Designing a minibinder for the flagellar export chaperone FliS

This largely helical site on FliS from Bacillaceae mixes greasy side chains with acidic and basic ones. A binder must cover the nonpolar surface without stranding charges away from water or a partner.

Target sequence: MDYQKVKGKYEEASVVTASNNEIIILMIQKALQNLEKAKIAIQICNLPEKNRLLNQVQQIVLELMTYVNMQTEEGKRVLALYDYINRRLIEANIEKSVLKVNEVEEYFMELLAAWKDVKKQHVKLKCSKE

Starting binder, 65 residues: SEILRLLALAEELLEEGSEEAAREVDRIIEIIQEFIDENPGEVSEEFLVLFYFLRRRHRRARARQ

Predicted structure:
Amino acid sequence: MDYQKVKGKYEEASVVTASNNEIIILMIQKALQNLEKAKIAIQICNLPEKNRLLNQVQQIVLELMTYVNMQTEEGKRVLALYDYINRRLIEANIEKSVLKVNEVEEYFMELLAAWKDVKKQHVKLKCSKE
Amino acid sequence: SEILRLLALAEELLEEGSEEAAREVDRIIEIIQEFIDENPGEVSEEFLVLFYFLRRRHRRARARQ
Repeated sequence: MDYQKVKGKYEEASVVTASNNEIIILMIQKALQNLEKAKIAIQICNLPEKNRLLNQVQQIVLELMTYVNMQTEEGKRVLALYDYINRRLIEANIEKSVLKVNEVEEYFMELLAAWKDVKKQHVKLKCSKE
Repeated sequence: SEILRLLALAEELLEEGSEEAAREVDRIIEIIQEFIDENPGEVSEEFLVLFYFLRRRHRRARARQ
């Protein structure tokens, strides 16, 4: 039995499982980048680019929904929050409004901070056993 | 489930937006935070993200006042 091969597999699997929060954080950071670029696209009247960028943000929200355990009450409420943000995003796109994009950006900034706090809580939990 | 009911109440109070409601949200946030601190690992990630999202929205609303 190759101990080093077995040990490496467990460590990789553990890192992948523990990194779901990190993936979610990266996805939200990407959404924020696209929202900033979309504001510029609106300002210079590049409507095809605005649509491309805002549609990518919508796809990110749909992907975030796949990480949610929808079997629980709290999971259903997270989905409702994500759905609300998507509706606001659609409104911002239709209105071609930098102001509305800023409002959506604030929701994503608050989501980013919230998921970072979840990550901190998990790290704190691990350290308390020392 | 009782802690989730408190969170739902805080969300309703935050939408109301009165000063009295904001003080009640302050108290609810303290209760929930204490529960999390005393019972590590007993709340889901979904609960935590909802709670922390509420807390940040509340802090922004308070800063505007």

Structures and outcomes here are computed, not measured, with each effect drawn from comparing predicted interfaces. Every trial edits the binder and is judged against the parent, the best design so far.

1. Q: What does Val49Phe+Arg60Tyr, both in helix 3, do? A: Predicted binding is essentially unchanged, so the parent stays. Val49 packs against target Ala114 and Trp115, and Phe49 also reaches Val78, Leu81 and Leu111. Tyr60 loses arginine's salt bridge to target Glu110, so gain and loss may cancel.

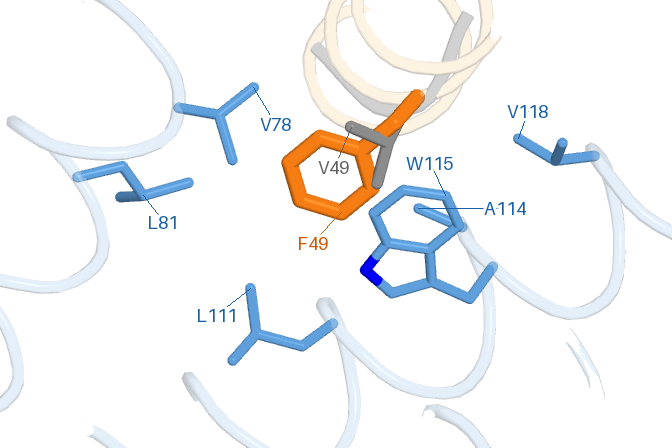
Val49Phe near target Val78, Leu81 and Trp115, with the old side chain gray, the new one orange and target residues blue. Dashes in these pictures mark polar contacts in a single prediction; the discussion ignores those that don't recur across predictions.

2. Q: How does Pro40Gly+Val49Asp, in a loop and helix 3, fare? A: It comes out far behind in the prediction. Gly40 all but loses proline's contact with target Leu125. Asp49 keeps target Trp115 and hydrogen-bonds to Tyr82, but leaves Ala114. Burying a charge in greasy surroundings is probably costly, though neither edit is isolated.

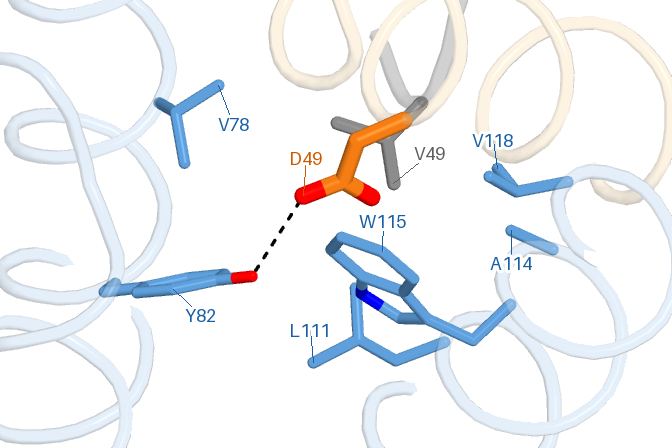
Val49Asp near target Tyr82, Ala114 and Trp115.

3. Q: What follows from Leu48Val in helix 3? A: The modelled interaction gets much weaker. Leucine touches target Val118 and Gln121, valine only Val118, and binder Val49 and Tyr52 also lose packing. The shorter, branched side chain may seat the helix less snugly.

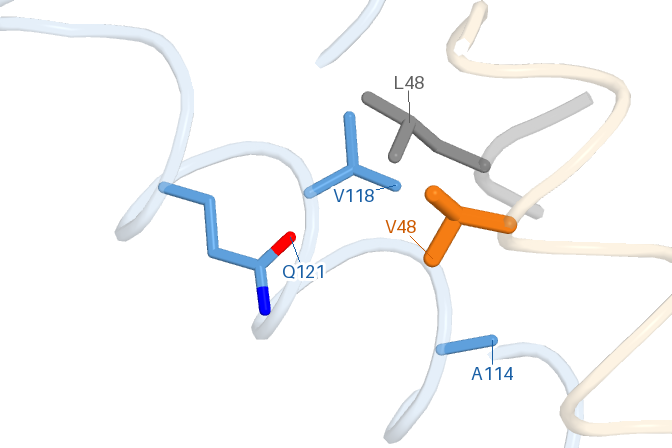
Leu48Val near target Val118 and Gln121.

4. Q: What about Leu50Tyr+Tyr52Ile in helix 3? A: Predicted binding is sharply reduced. Tyr50 keeps target Arg77 and Val78 but loses Glu74, while Ile52 keeps Ala114 and Asp117 but loses Val118. Binder Leu4 also leaves the target. Either edit could spoil the fit.

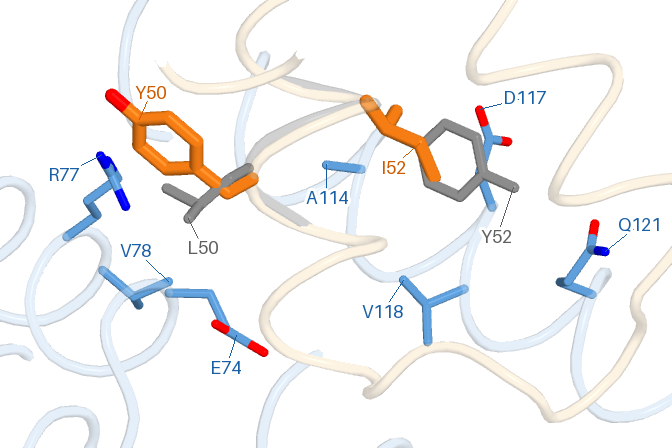
Leu50Tyr+Tyr52Ile near target Glu74, Arg77, Ala114 and Val118.

5. Q: How does Ala8Ser+Glu11Lys in helix 1 compare? A: The pair is predicted to be harmless, without displacing the parent. Ala8 only grazes target Arg77, whereas Ser8 hydrogen-bonds to it. Lys11 gives up glutamate's salt bridge to that arginine, so one polar contact may substitute for another.

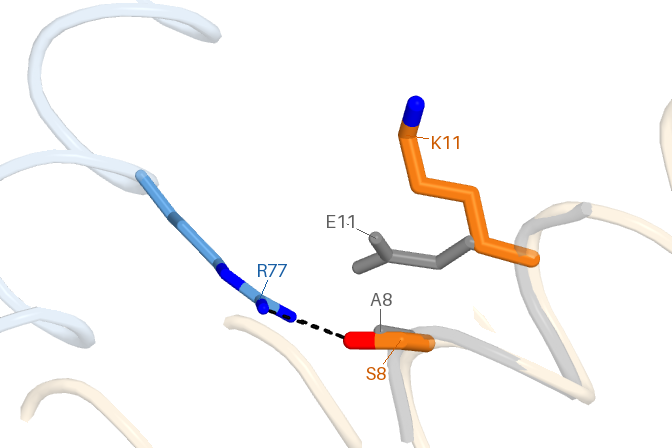
Ala8Ser+Glu11Lys near target Arg77.

6. Q: And Ala8Glu alone? A: It comes out about level in the prediction. Glu8 adds packing and a salt bridge to target Arg77, but binder Leu4 loses its hold on that residue, perhaps offsetting the gain.

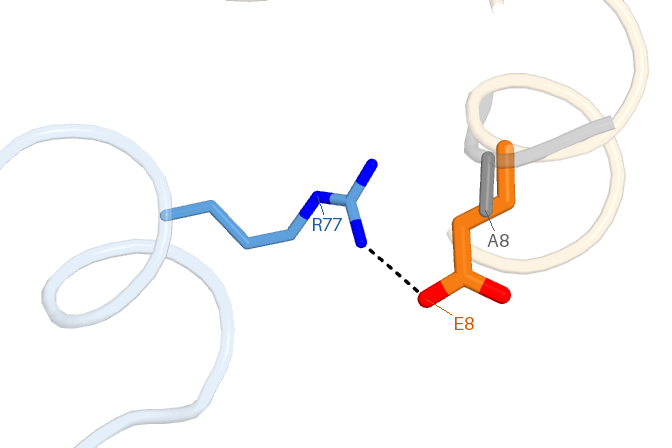
Ala8Glu near target Arg77.

7. Q: What does Arg57Asn in helix 3 do? A: It is predicted to be harmful. Both side chains merely brush target Glu110, so direct contacts explain little. Removing a positive charge near this acid may matter.

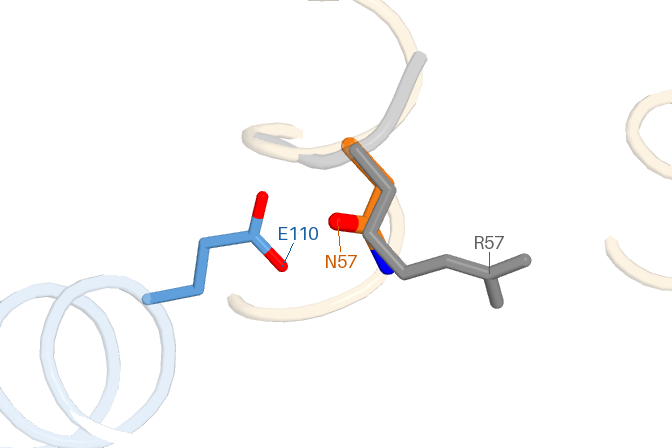
Arg57Asn near target Glu110.

8. Q: How does Ala8Met+Gly41Glu, in helix 1 and a loop, fare? A: Predicted binding is improved, and this becomes the parent. Met8 packs against target Arg77, plausibly along its hydrocarbon stem, while binder Leu4 lets go of it. Glu41, like glycine, scarcely reaches target Leu125. The credit cannot be split between the edits.

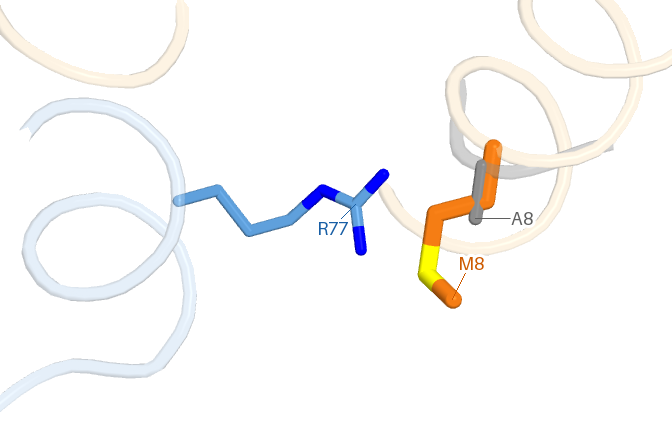
Ala8Met near target Arg77.

9. Q: What happens with Glu45Leu in helix 3? A: The modelled interaction gets weaker. In this parent, Glu45 hydrogen-bonds to target Asn21 and packs against Trp115, Val118 and His122. Leucine touches only Thr17 and His122. Losing both the polar link and Trp115 likely hurts.

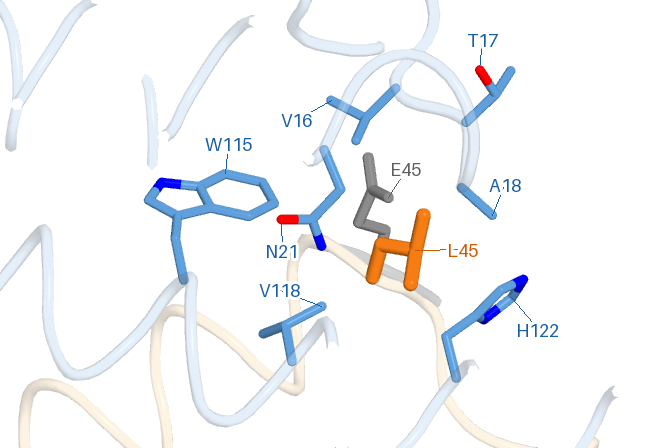
Glu45Leu near target Thr17, Asn21, Trp115 and His122.

10. Q: What happens with Glu45Thr? A: It comes out ahead in the prediction and is carried forward. Threonine gives up target Asn21 and Val118 but retains Trp115 and His122, hydrogen-bonding to the histidine. Binder Glu41 also gains packing against target Lys129. A compact, uncharged polar group seems to suit this spot.

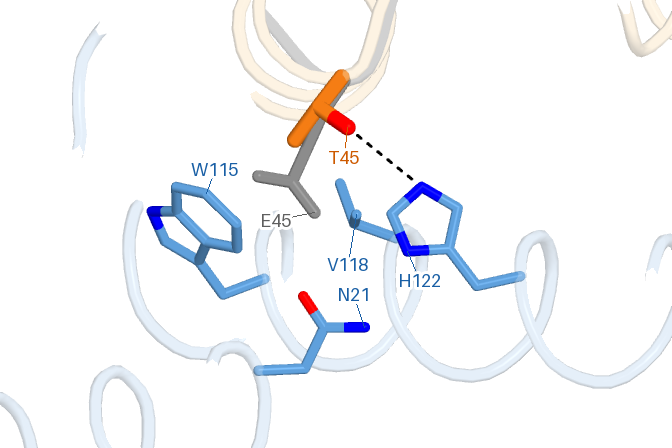
Glu45Thr near target Asn21, Trp115 and His122.

11. Q: What is the effect of Leu4Trp in helix 1? A: Predicted binding is about unchanged, so the parent remains. Tryptophan adds target Arg77 to leucine's contacts with Glu73 and Glu74. Elsewhere, binder Glu41 loses a salt bridge to target Lys129, which may offset the extra packing.

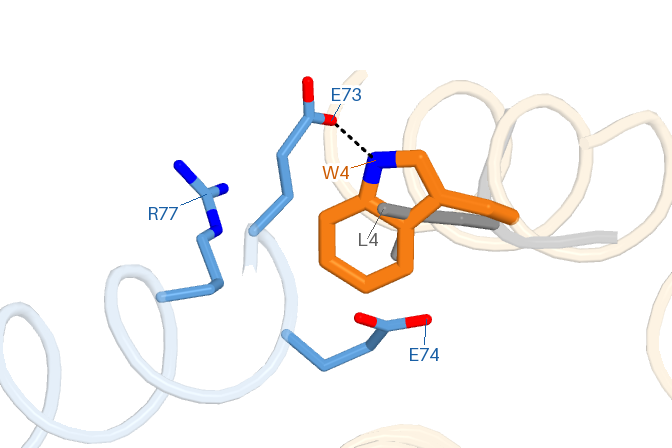
Leu4Trp near target Glu73, Glu74 and Arg77.

12. Q: How does Leu50Tyr+Phe53Leu in helix 3 compare? A: It is predicted to be very harmful. Tyr50 loses target Glu74 and Val78, keeping only Arg77. Leu53 keeps target Glu110 and Leu111 and gains Ala114, but misses the ring's contacts with Leu81 and Tyr107. Both losing trials with Tyr50 contain a second edit, so its share is uncertain.

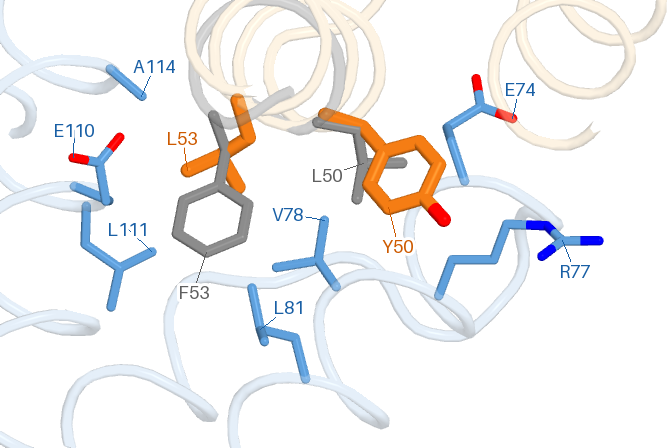
Leu50Tyr+Phe53Leu near target Arg77, Val78, Leu81 and Leu111.

13. Q: What about Pro40Gly+Arg55Glu, in a loop and helix 3? A: The modelled interaction holds roughly steady, and the parent is kept. Gly40 again loses most contact with target Leu125. Glu55 replaces a salt bridge to target Asp117 with like charges close together, but binder Arg56 takes over the bridge, possibly compensating. Tolerance of Gly40 here points to Asp49 as the likelier problem in trial 2.

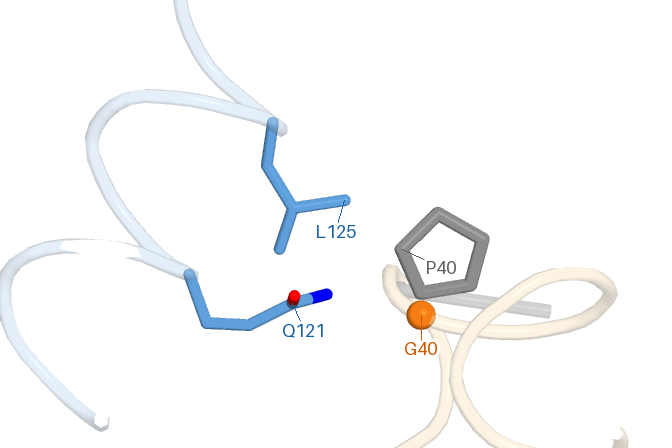
Pro40Gly near target Gln121 and Leu125.

14. Q: What does Leu50Val do alone? A: Predicted binding is greatly reduced. Valine keeps target Arg77 and Val78 but loses Glu74, as tyrosine does. Since both smaller and larger replacements lose that contact, leucine's shape appears to matter.

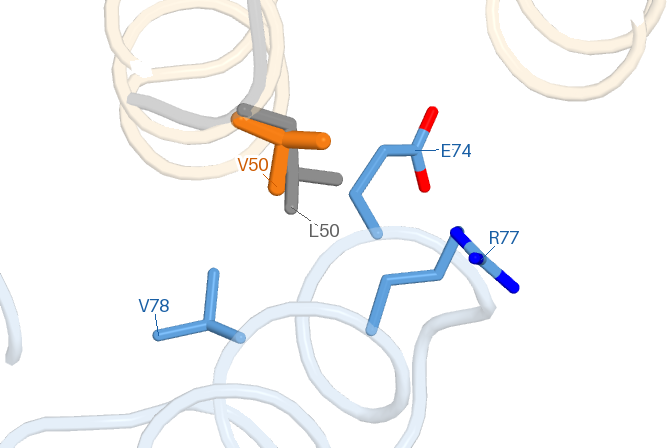
Leu50Val near target Glu74, Arg77 and Val78.

15. Q: How does Leu14Phe+Arg56Ala, in helices 1 and 3, fare? A: The modelled interaction gets stronger, making this the parent. Neither residue at position 14 contacts the target consistently. Ala56 keeps target Glu110 but loses Ala113. The contacts do not explain the gain, and either edit could be responsible.

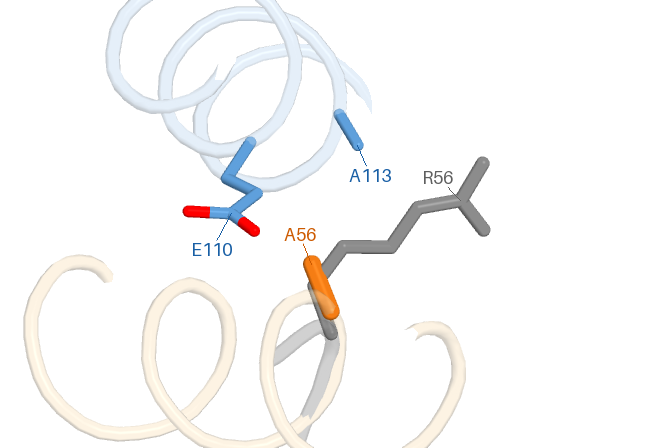
Arg56Ala near target Glu110 and Ala113.

16. Q: What follows from Leu13Tyr+Glu46Asp, in helices 1 and 3? A: The pair is predicted to be harmless but is not adopted. Position 13 has no lasting target contact either way. Asp46 preserves glutamate's hydrogen bond to the backbone of target Asn69 and its packing against Glu74, Gly75 and Val78, so either acid seems to serve.

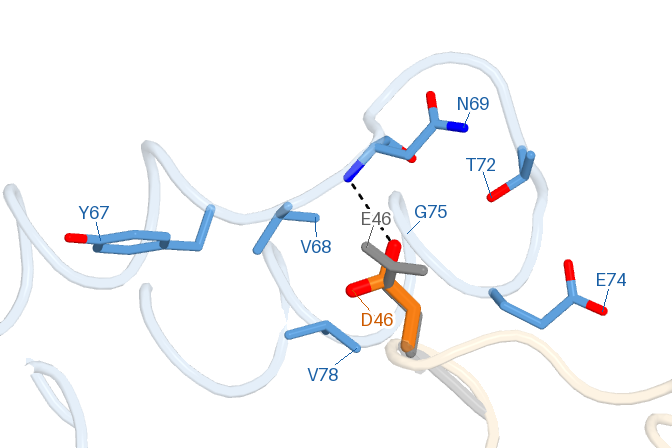
Glu46Asp near target Val68, Asn69, Glu74 and Val78.

17. Q: What is the effect of Leu4Lys in helix 1? A: Predicted binding is little changed, and the parent stands. Lysine gives up target Glu73 but adds a salt bridge to its packing against Glu74, while binder Met8 loses target Arg77. The exchange appears even.

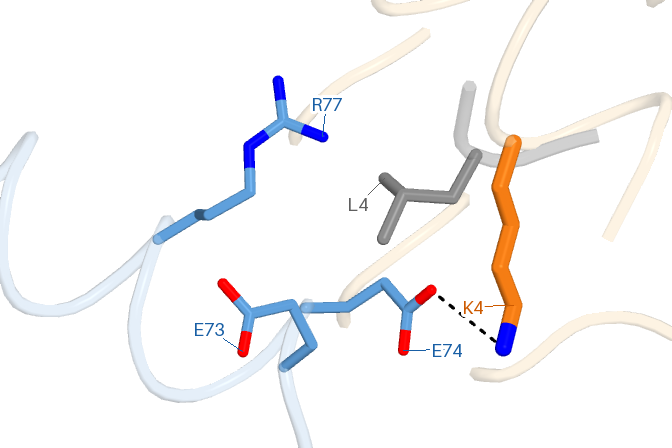
Leu4Lys near target Glu73, Glu74 and Arg77.

The best design comes from trial 15 and carries Ala8Met+Leu14Phe+Gly41Glu+Glu45Thr+Arg56Ala. It comes out far ahead of the start in the prediction, with a confidently modelled interface.

Final sequence: SEILRLLMLAEELFEEGSEEAAREVDRIIEIIQEFIDENPEEVSTEFLVLFYFLRARHRRARARQ

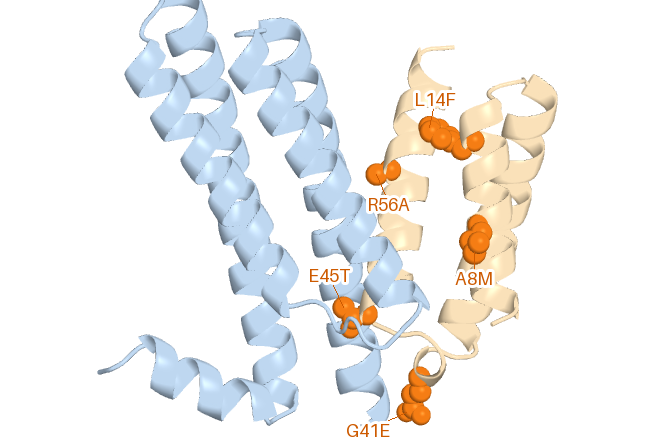
The final complex, with the target pale blue, the binder pale orange and side chains that differ from the start as orange spheres.

The predictions favor a binder whose helix 3 carries the interface with closely fitted side chains. Leucine suits position 48, against target Gln121, and position 50, across target Glu74, Arg77 and Val78. Binder position 49 appears to need a nonpolar group beside target Trp115. Aromatic Tyr52 and Phe53 are worth keeping, though they are changed only in paired edits.

Around this core, the predictions favor threonine at binder position 45 for target His122, an acid at 46 for the target's Asn69 backbone, and arginine at 57 near target Glu110. Met8 with Glu41, and Phe14 with Ala56, are supported only as pairs. Position 4 accepts varied chemistry, and added salt bridges to target Glu74 or Arg77 bring no clear predicted gain. Avoid valine at 48 or 50, leucine at 45, asparagine at 57 and, less certainly, aspartate at 49 or tyrosine at 50.